Researcher: How does a binder grip a helical surface where leucines and isoleucines lie among charged side chains? That is the problem posed by the UPF0122 protein GXZ70_07480 from Eubacteriales, here facing a 75-residue minibinder.

Target: MFQKMIEINMLYDFYGQLLTARQKEILKLYYEDNFSVSEIAEAFSISRQAVHDTIKKAEKALREYESKLGLVQKFEATEEVIAAIDLEINRLIKENSQNERLKEGLQKIKSIIDQINE

Starting binder: SERLKAKLKAAARQLVAVAEIVRAEGGRPSTPRNLREVAKIMQLKYRLMEIHLQDTEEDRRFTRRFKEAIERVLQ

Here is the predicted structure of the unmutated complex.
């Protein structure tokens, strides 16, 4: 449940605007607002099965967008590599703390990389 | 985006400049280690360029030239 919630929230951040208004609203209530299927069904005056089917269809659509576009995967890979670069730059700066010219070059790279995530 | 691509190219150029700084300090006991560390950083940077800097022939050419720079550092 927790891992599925994280997965769907990430997919929703990238692709949620491609869902129908109803899919967006129901998915938000279920995953962000922690409404039960029964509570959503009551709020929309539809069956619990219809709510369940809408959630599953929205989840499938989000996963299909990701299978074709890969934007979440690209974002996660980018974050992982940036973190690794930052760690290695910090290590090299620490090992050469007395070398001001090298430190300045490394700090400039670090500044540029920090701006990539804006 | 074009801003992301520009920052990736700028970071790549600065990494090449840093590699040259380390090489110019050749003869120090730390130089071989520092070159290996810079090459490691360059290899990580190359992975970002493979993800994001492949849309045009110009992008792909820039990325290839950076890979060649890594190979020269590792010589």
């Amino acid at each position: 449940m927790f891992q599925k919630m994280i997965e769907i929230n990430m997919l929703y951040d990238f692709y949620g605007q491609l869902l129908t208004a109803r899919q967006k609203e129901i998915l938000k209530l279920y995953y962000e607002d922690n409404f039960s299927v029964s509570e959503i069904a009551e709020a929309f005056s539809i069956s619990r099965q219809a709510v369940h089917d809408t959630i599953k269809k929205a989840e499938k659509a989000l996963r299909e967008y990701e299978s074709k576009l890969g934007l979440v995967q690209k974002f996660e890979a980018t974050e992982e590599v940036i973190a690794a670069i930052d760690l290695e730059i910090n290590r090299l700066i620490k090992e050469n703390s007395q070398n001001e010219r090298l430190k300045e070059g490394l700090q400039k790279i670090k500044s540029i990389i920090d701006q990539i995530n804006e | 985006s074009e801003r992301l691509k520009a920052k990736l190219k700028a970071a790549a150029r600065q990494l090449v400049a840093v590699a040259e700084i380390v090489r110019a300090e050749g003869g120090r006991p730390s130089t071989p280690r520092n070159l290996r560390e810079v090459a490691k950083i360059m290899q990580l940077k190359y992975r970002l360029m493979e993800i994001h800097l492949q849309d045009t022939e110009e992008d792909r050419r820039f990325t290839r030239r950076f890979k060649e720079a890594i190979e020269r550092v590792l010589q």

Modeller: The binder lays its first two helices against the target's C-terminal helices. All structures and effects on binding here are computed, not measured.

Researcher: Binder Lys7, in the first helix, hydrogen-bonds to and rests against target Gln115. Is the Lys7→Leu design going to bind worse?

Modeller: No, it is predicted to bind better and becomes the running best. Leucine gives up the hydrogen bond but touches target Ile112, Gln115 and Ile116, while binder Arg3 gains a hydrogen bond to the Gln115 backbone. Covering those isoleucines probably outweighs the loss.

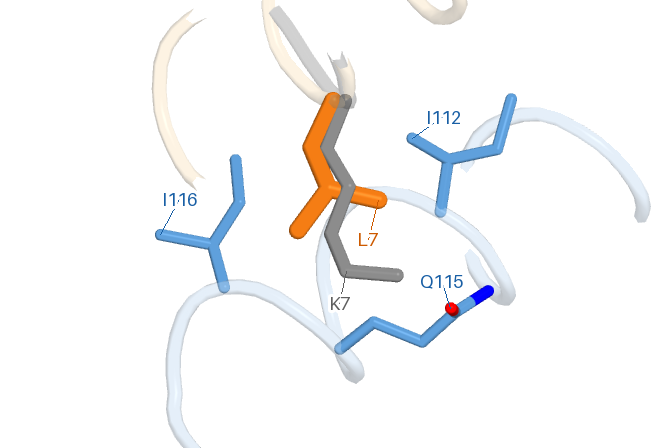
Lys7→Leu beside target Ile112, Gln115 and Ile116, with the old side chain gray, the new one orange and target residues blue. Here and below, any dashes link polar atoms that lie close in one sampled model; the text goes by what most predictions agree on, which may be fewer bonds.

Researcher: Val38, in the binder's second helix, just grazes target Leu92. Does Val38→Ala leave affinity intact?

Modeller: No, predicted affinity drops sharply, and no reliable complex emerges. So faint a contact hardly explains that; valine may support the binder's own packing.

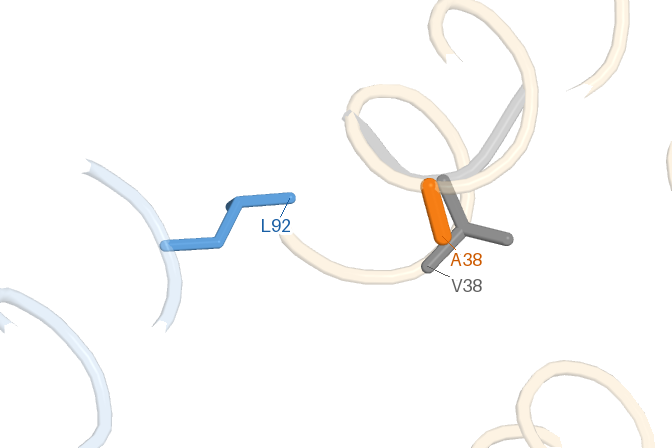
Val38→Ala near target Leu92.

Researcher: Binder Glu37 lies against target Leu92, close to the like charge of Glu88. Gain, loss or no change from Glu37→Phe?

Modeller: A large predicted loss, with no convincing placement on the target. The repulsion would be gone, but a big nonpolar ring may suit this charged rim poorly.

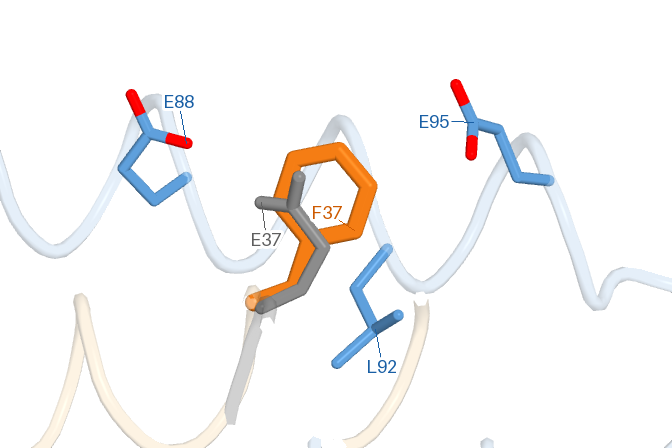
Glu37→Phe near target Glu88, Leu92 and Glu95.

Researcher: Gln14, in the binder's first helix, hydrogen-bonds to the backbone of target Gly105 and touches Lys108 and Ile109. Were the binder to carry Gln14→Leu, how would it fare?

Modeller: Likely far worse than the running best, as the modelled docking becomes uncertain. A branched, nonpolar side chain may fit badly so near the target's backbone.

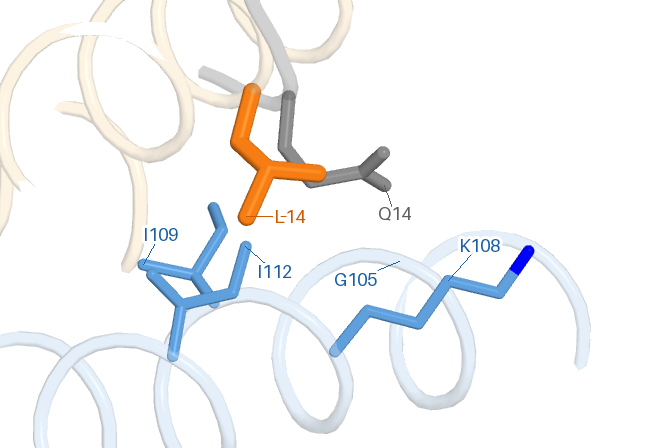
Gln14→Leu, laid onto the earlier design's pose, with target Gly105, Lys108, Ile109 and Ile112.

Researcher: Arg33, on the binder's second helix, leans on target Glu95 and forms a salt bridge with it. Does Arg33→Lys weaken binding?

Modeller: No, predicted binding looks unaffected. Lysine keeps the salt bridge, so either positive group seems to serve. The running best retains arginine.

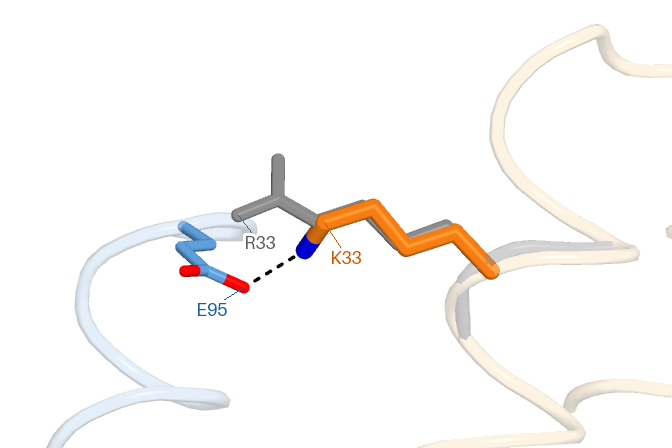
Arg33→Lys beside target Glu95.

Researcher: Binder Leu53 sits in a loop, with no lasting target contact. Is the Leu53→Gly design going to bind worse?

Modeller: Yes, far worse in the prediction, with no trustworthy binding arrangement. Contacts don't explain it. Flexible glycine might loosen the loop following the second helix.

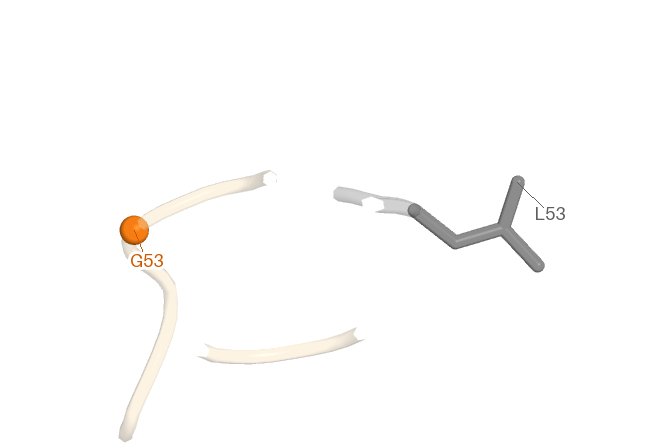
Leu53→Gly, laid onto the earlier design's pose, with no target residue close enough to draw.

Researcher: Binder Arg33 pairs with target Glu95, and Ile41, along the same helix, meets target Glu88 and Ile89. Does Arg33→Tyr/Ile41→Phe leave affinity intact?

Modeller: No, expected affinity falls steeply and the complex is poorly defined. Tyrosine removes a charge and phenylalanine may crowd the interface, but neither can be blamed individually.

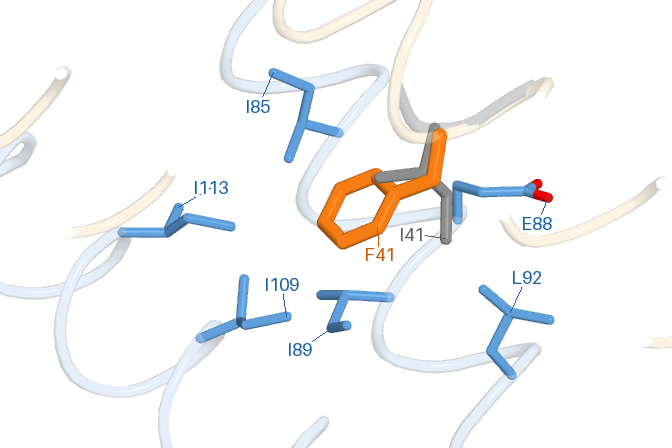
Ile41→Phe among target Ile85, Glu88, Ile89, Leu92, Ile109 and Ile113.

Researcher: Lys45, in the binder's second helix, only brushes target Ile85. Gain, loss or no change from Lys45→Ile?

Modeller: A predicted gain, making this the running best. Isoleucine settles against Ile85, and binder Leu44 picks up target Val81, although binder Leu48 loses target Ile82. Removing a charge beside this hydrophobic patch plausibly helps.

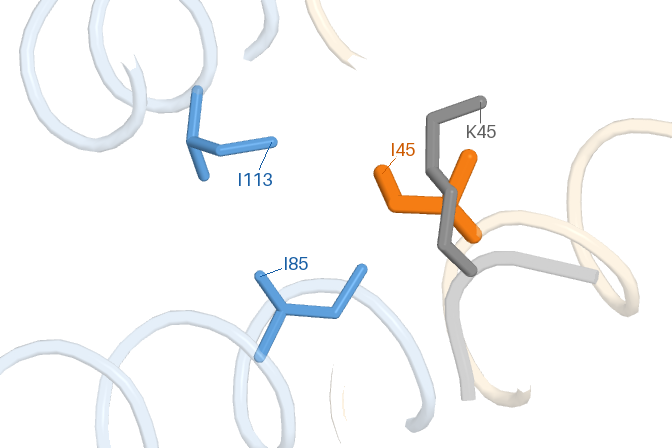
Lys45→Ile near target Ile85 and Ile113.

Researcher: Binder Glu37 now forms a salt bridge with target Arg91 and still touches Leu92. How would Glu37→His fare against the running best?

Modeller: Likely on par, so it isn't adopted. Histidine hydrogen-bonds to target Glu88 and Glu95 and contacts Arg91 and Leu92. Unlike phenylalanine, this smaller, polar ring seems compatible with the rim.

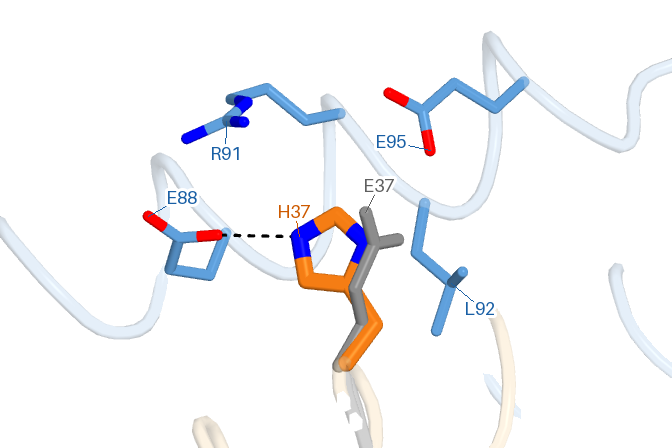
Glu37→His among target Glu88, Arg91, Leu92 and Glu95.

Researcher: Starting from that same glutamate and its contacts, does Glu37→Ala weaken binding?

Modeller: No, computed binding is about the same, and glutamate stays. Alanine keeps only the contact with target Leu92, suggesting that polar interactions here add little overall.

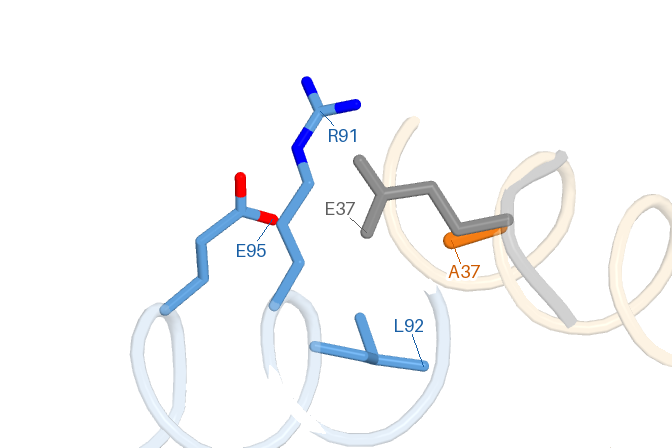
Glu37→Ala near target Arg91, Leu92 and Glu95.

Researcher: Leu15, in the binder's first helix, touches target Ile109, and Ile51, late in its second, touches target Lys74. Is the Leu15→Ala/Ile51→Met design going to bind worse?

Modeller: No, it is predicted to bind better, and both changes enter the running best. Met51 reaches target Ala77 and makes a backbone hydrogen bond with Lys74. Ala15 scarcely meets Ile109, while binder Val18 gains target Leu106 and binder Ile45 loses target Ile85. The helices may be reseating, and the credit can't be divided between the changes.

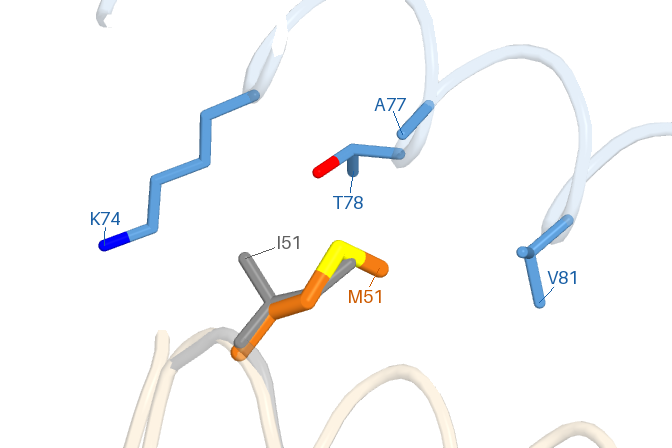
Ile51→Met beside target Lys74, Ala77, Thr78 and Val81.

Researcher: Next door, binder His52 rests on target Lys74 and hydrogen-bonds to Thr78. Does His52→Lys leave affinity intact?

Modeller: No, predicted affinity drops. Lysine makes only glancing contact with Thr78, and binder Met51 loses its hold on Lys74 and Ala77. Losing the hydrogen bond and adding positive charge near Lys74 probably unsettle this end.

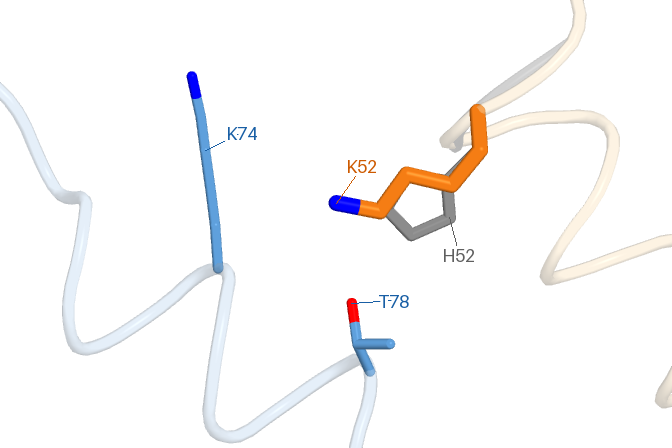
His52→Lys near target Lys74 and Thr78.

Researcher: Binder Gln14 still bonds to the target's Gly105 backbone and touches Lys108 and Ile109. Gain, loss or no change from Gln14→Asp?

Modeller: No change is predicted, and glutamine remains. Aspartate merely skims target Lys108, Ile109 and Ile112. The hydrogen bond thus appears dispensable, so its loss alone is unlikely to explain the leucine result.

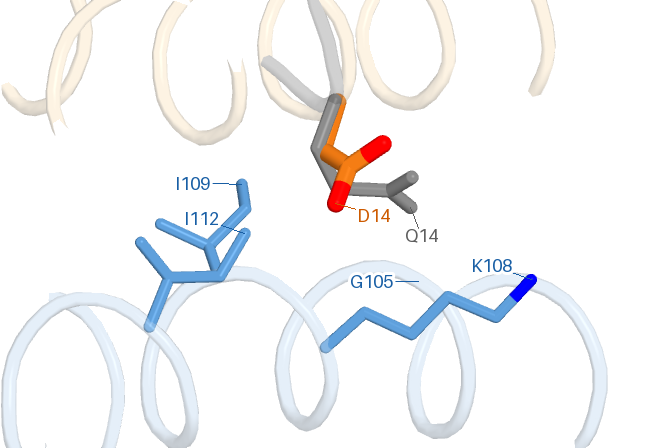
Gln14→Asp near target Gly105, Lys108, Ile109 and Ile112.

Researcher: Ala69, in the binder's third helix, has no consistent target contact. Were the binder to carry Ala69→Arg, how would it fare?

Modeller: Likely on par with the running best, which keeps alanine. Arginine finds no stable partner on the target either, presumably because it lies away from the interface.

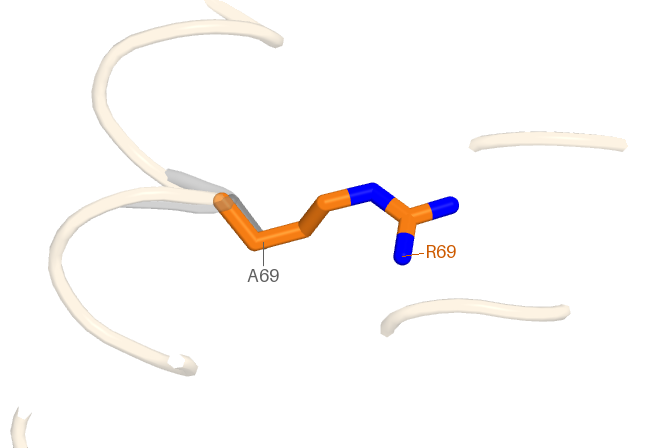
Ala69→Arg, with no target residue close enough to draw.

Researcher: Leu48, in the binder's second helix, sits against target Thr78 and Val81. Does Leu48→Phe weaken binding?

Modeller: Yes, greatly, according to the prediction. The ring keeps those neighbours and adds target Ile82, Ile85 and Ile116, but binder Leu44 loses target Val81 and binder Arg33 loses its salt bridge. The bulk may lever the helix out of position: touching more need not mean fitting better.

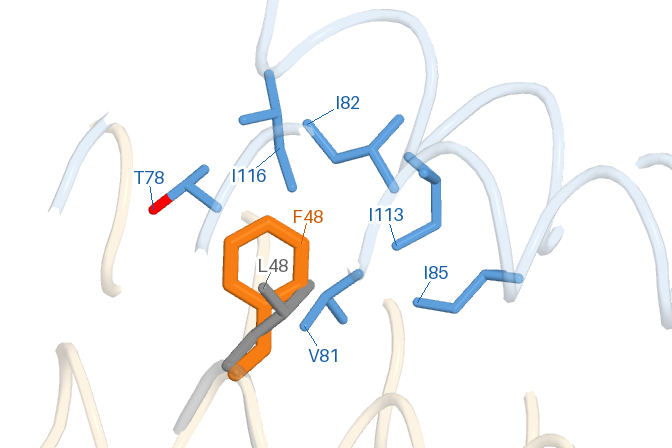
Leu48→Phe among target Thr78, Val81, Ile82, Ile85, Ile113 and Ile116.

Researcher: Binder Met51 has its backbone hydrogen bond with target Lys74 and lies against Ala77. Is the Met51→His design going to bind worse?

Modeller: Yes, it is expected to bind worse. Histidine loses both interactions and hardly reaches Lys74. A stiff, polar ring probably cannot follow the surface as methionine does.

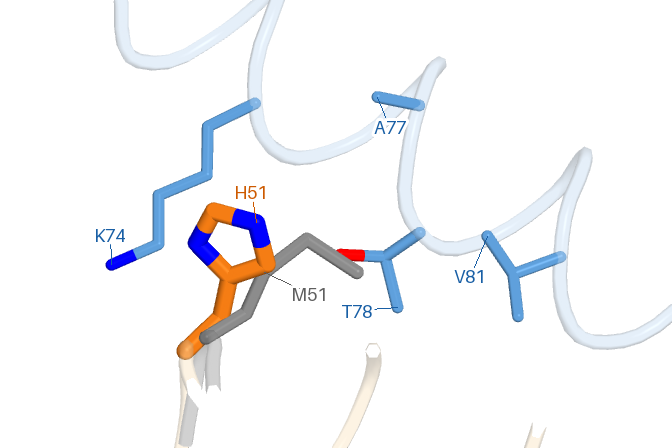
Met51→His near target Lys74, Ala77, Thr78 and Val81.

Researcher: From that same methionine, does Met51→Asn leave affinity intact?

Modeller: No, modelled affinity drops. Asparagine preserves the backbone hydrogen bond with target Lys74 but misses Ala77. Both polar replacements lose that packing, which points to methionine's nonpolar reach as the useful feature.

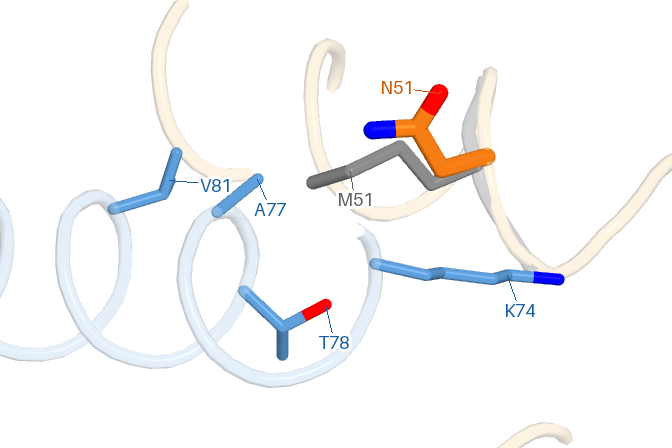
Met51→Asn near target Lys74, Ala77, Thr78 and Val81.

Researcher: Back at binder Gln14, with its contacts to target Gly105, Lys108 and Ile109: gain, loss or no change from Gln14→Asn?

Modeller: No change in predicted binding, so glutamine stays. Asparagine trades those contacts for target Ile112, binder Ile21 gains target Leu102, and binder Arg33 loses its salt bridge. Polarity seems to matter more at position 14 than any particular contact.

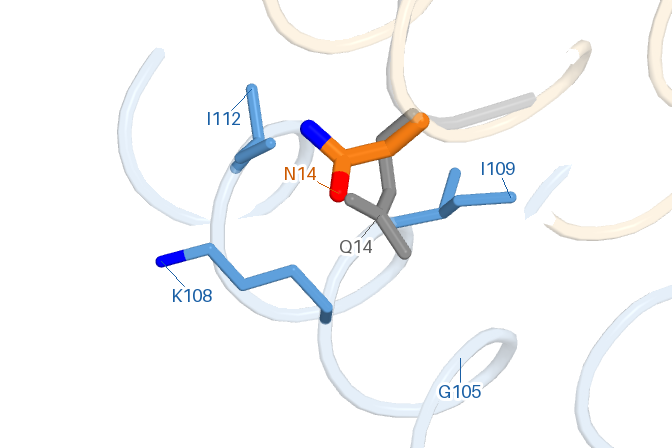
Gln14→Asn near target Gly105, Lys108, Ile109 and Ile112.

Researcher: Which design is best overall?

Modeller: The one carrying Lys7→Leu/Leu15→Ala/Lys45→Ile/Ile51→Met. It is predicted to bind far better than the starting binder, with a confidently modelled interface.

Final binder: SERLKALLKAAARQAVAVAEIVRAEGGRPSTPRNLREVAKIMQLIYRLMEMHLQDTEEDRRFTRRFKEAIERVLQ

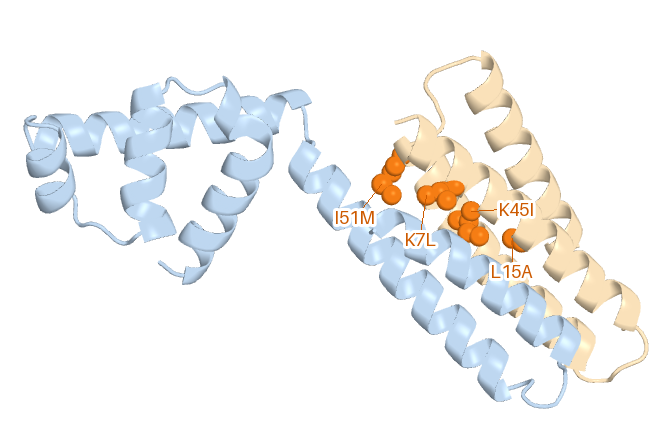
The final complex, with the target pale blue, the binder pale orange and side chains that differ from the start as orange spheres.

Researcher: What does this target want from a binder?

Modeller: The predictions favor moderately sized nonpolar side chains along two helices. On the binder's first, Leu7 covers target Ile112 and Ile116, while Val18 and Val22 meet the stretch from Leu102 to Ile109. On its second, Ile41, Leu44 and Leu48 line target Thr78 through Ile89. Isoleucine is preferred to lysine at binder position 45, though its direct contact does not persist.

At that helix's end, the predictions favor flexible Met51 against target Ala77 and His52 hydrogen-bonded to target Thr78. The binder's edges are more forgiving: position 14 accepts glutamine, aspartate or asparagine, 33 takes arginine or lysine, and 37 takes glutamate, histidine or alanine.

They argue against phenylalanine at binder positions 37 and 48, leucine at 14, histidine or asparagine at 51, lysine at 52, and the pairing of Tyr33 with Phe41. They also favor keeping binder Val38 and Leu53, which make little or no target contact but may hold the binder in shape.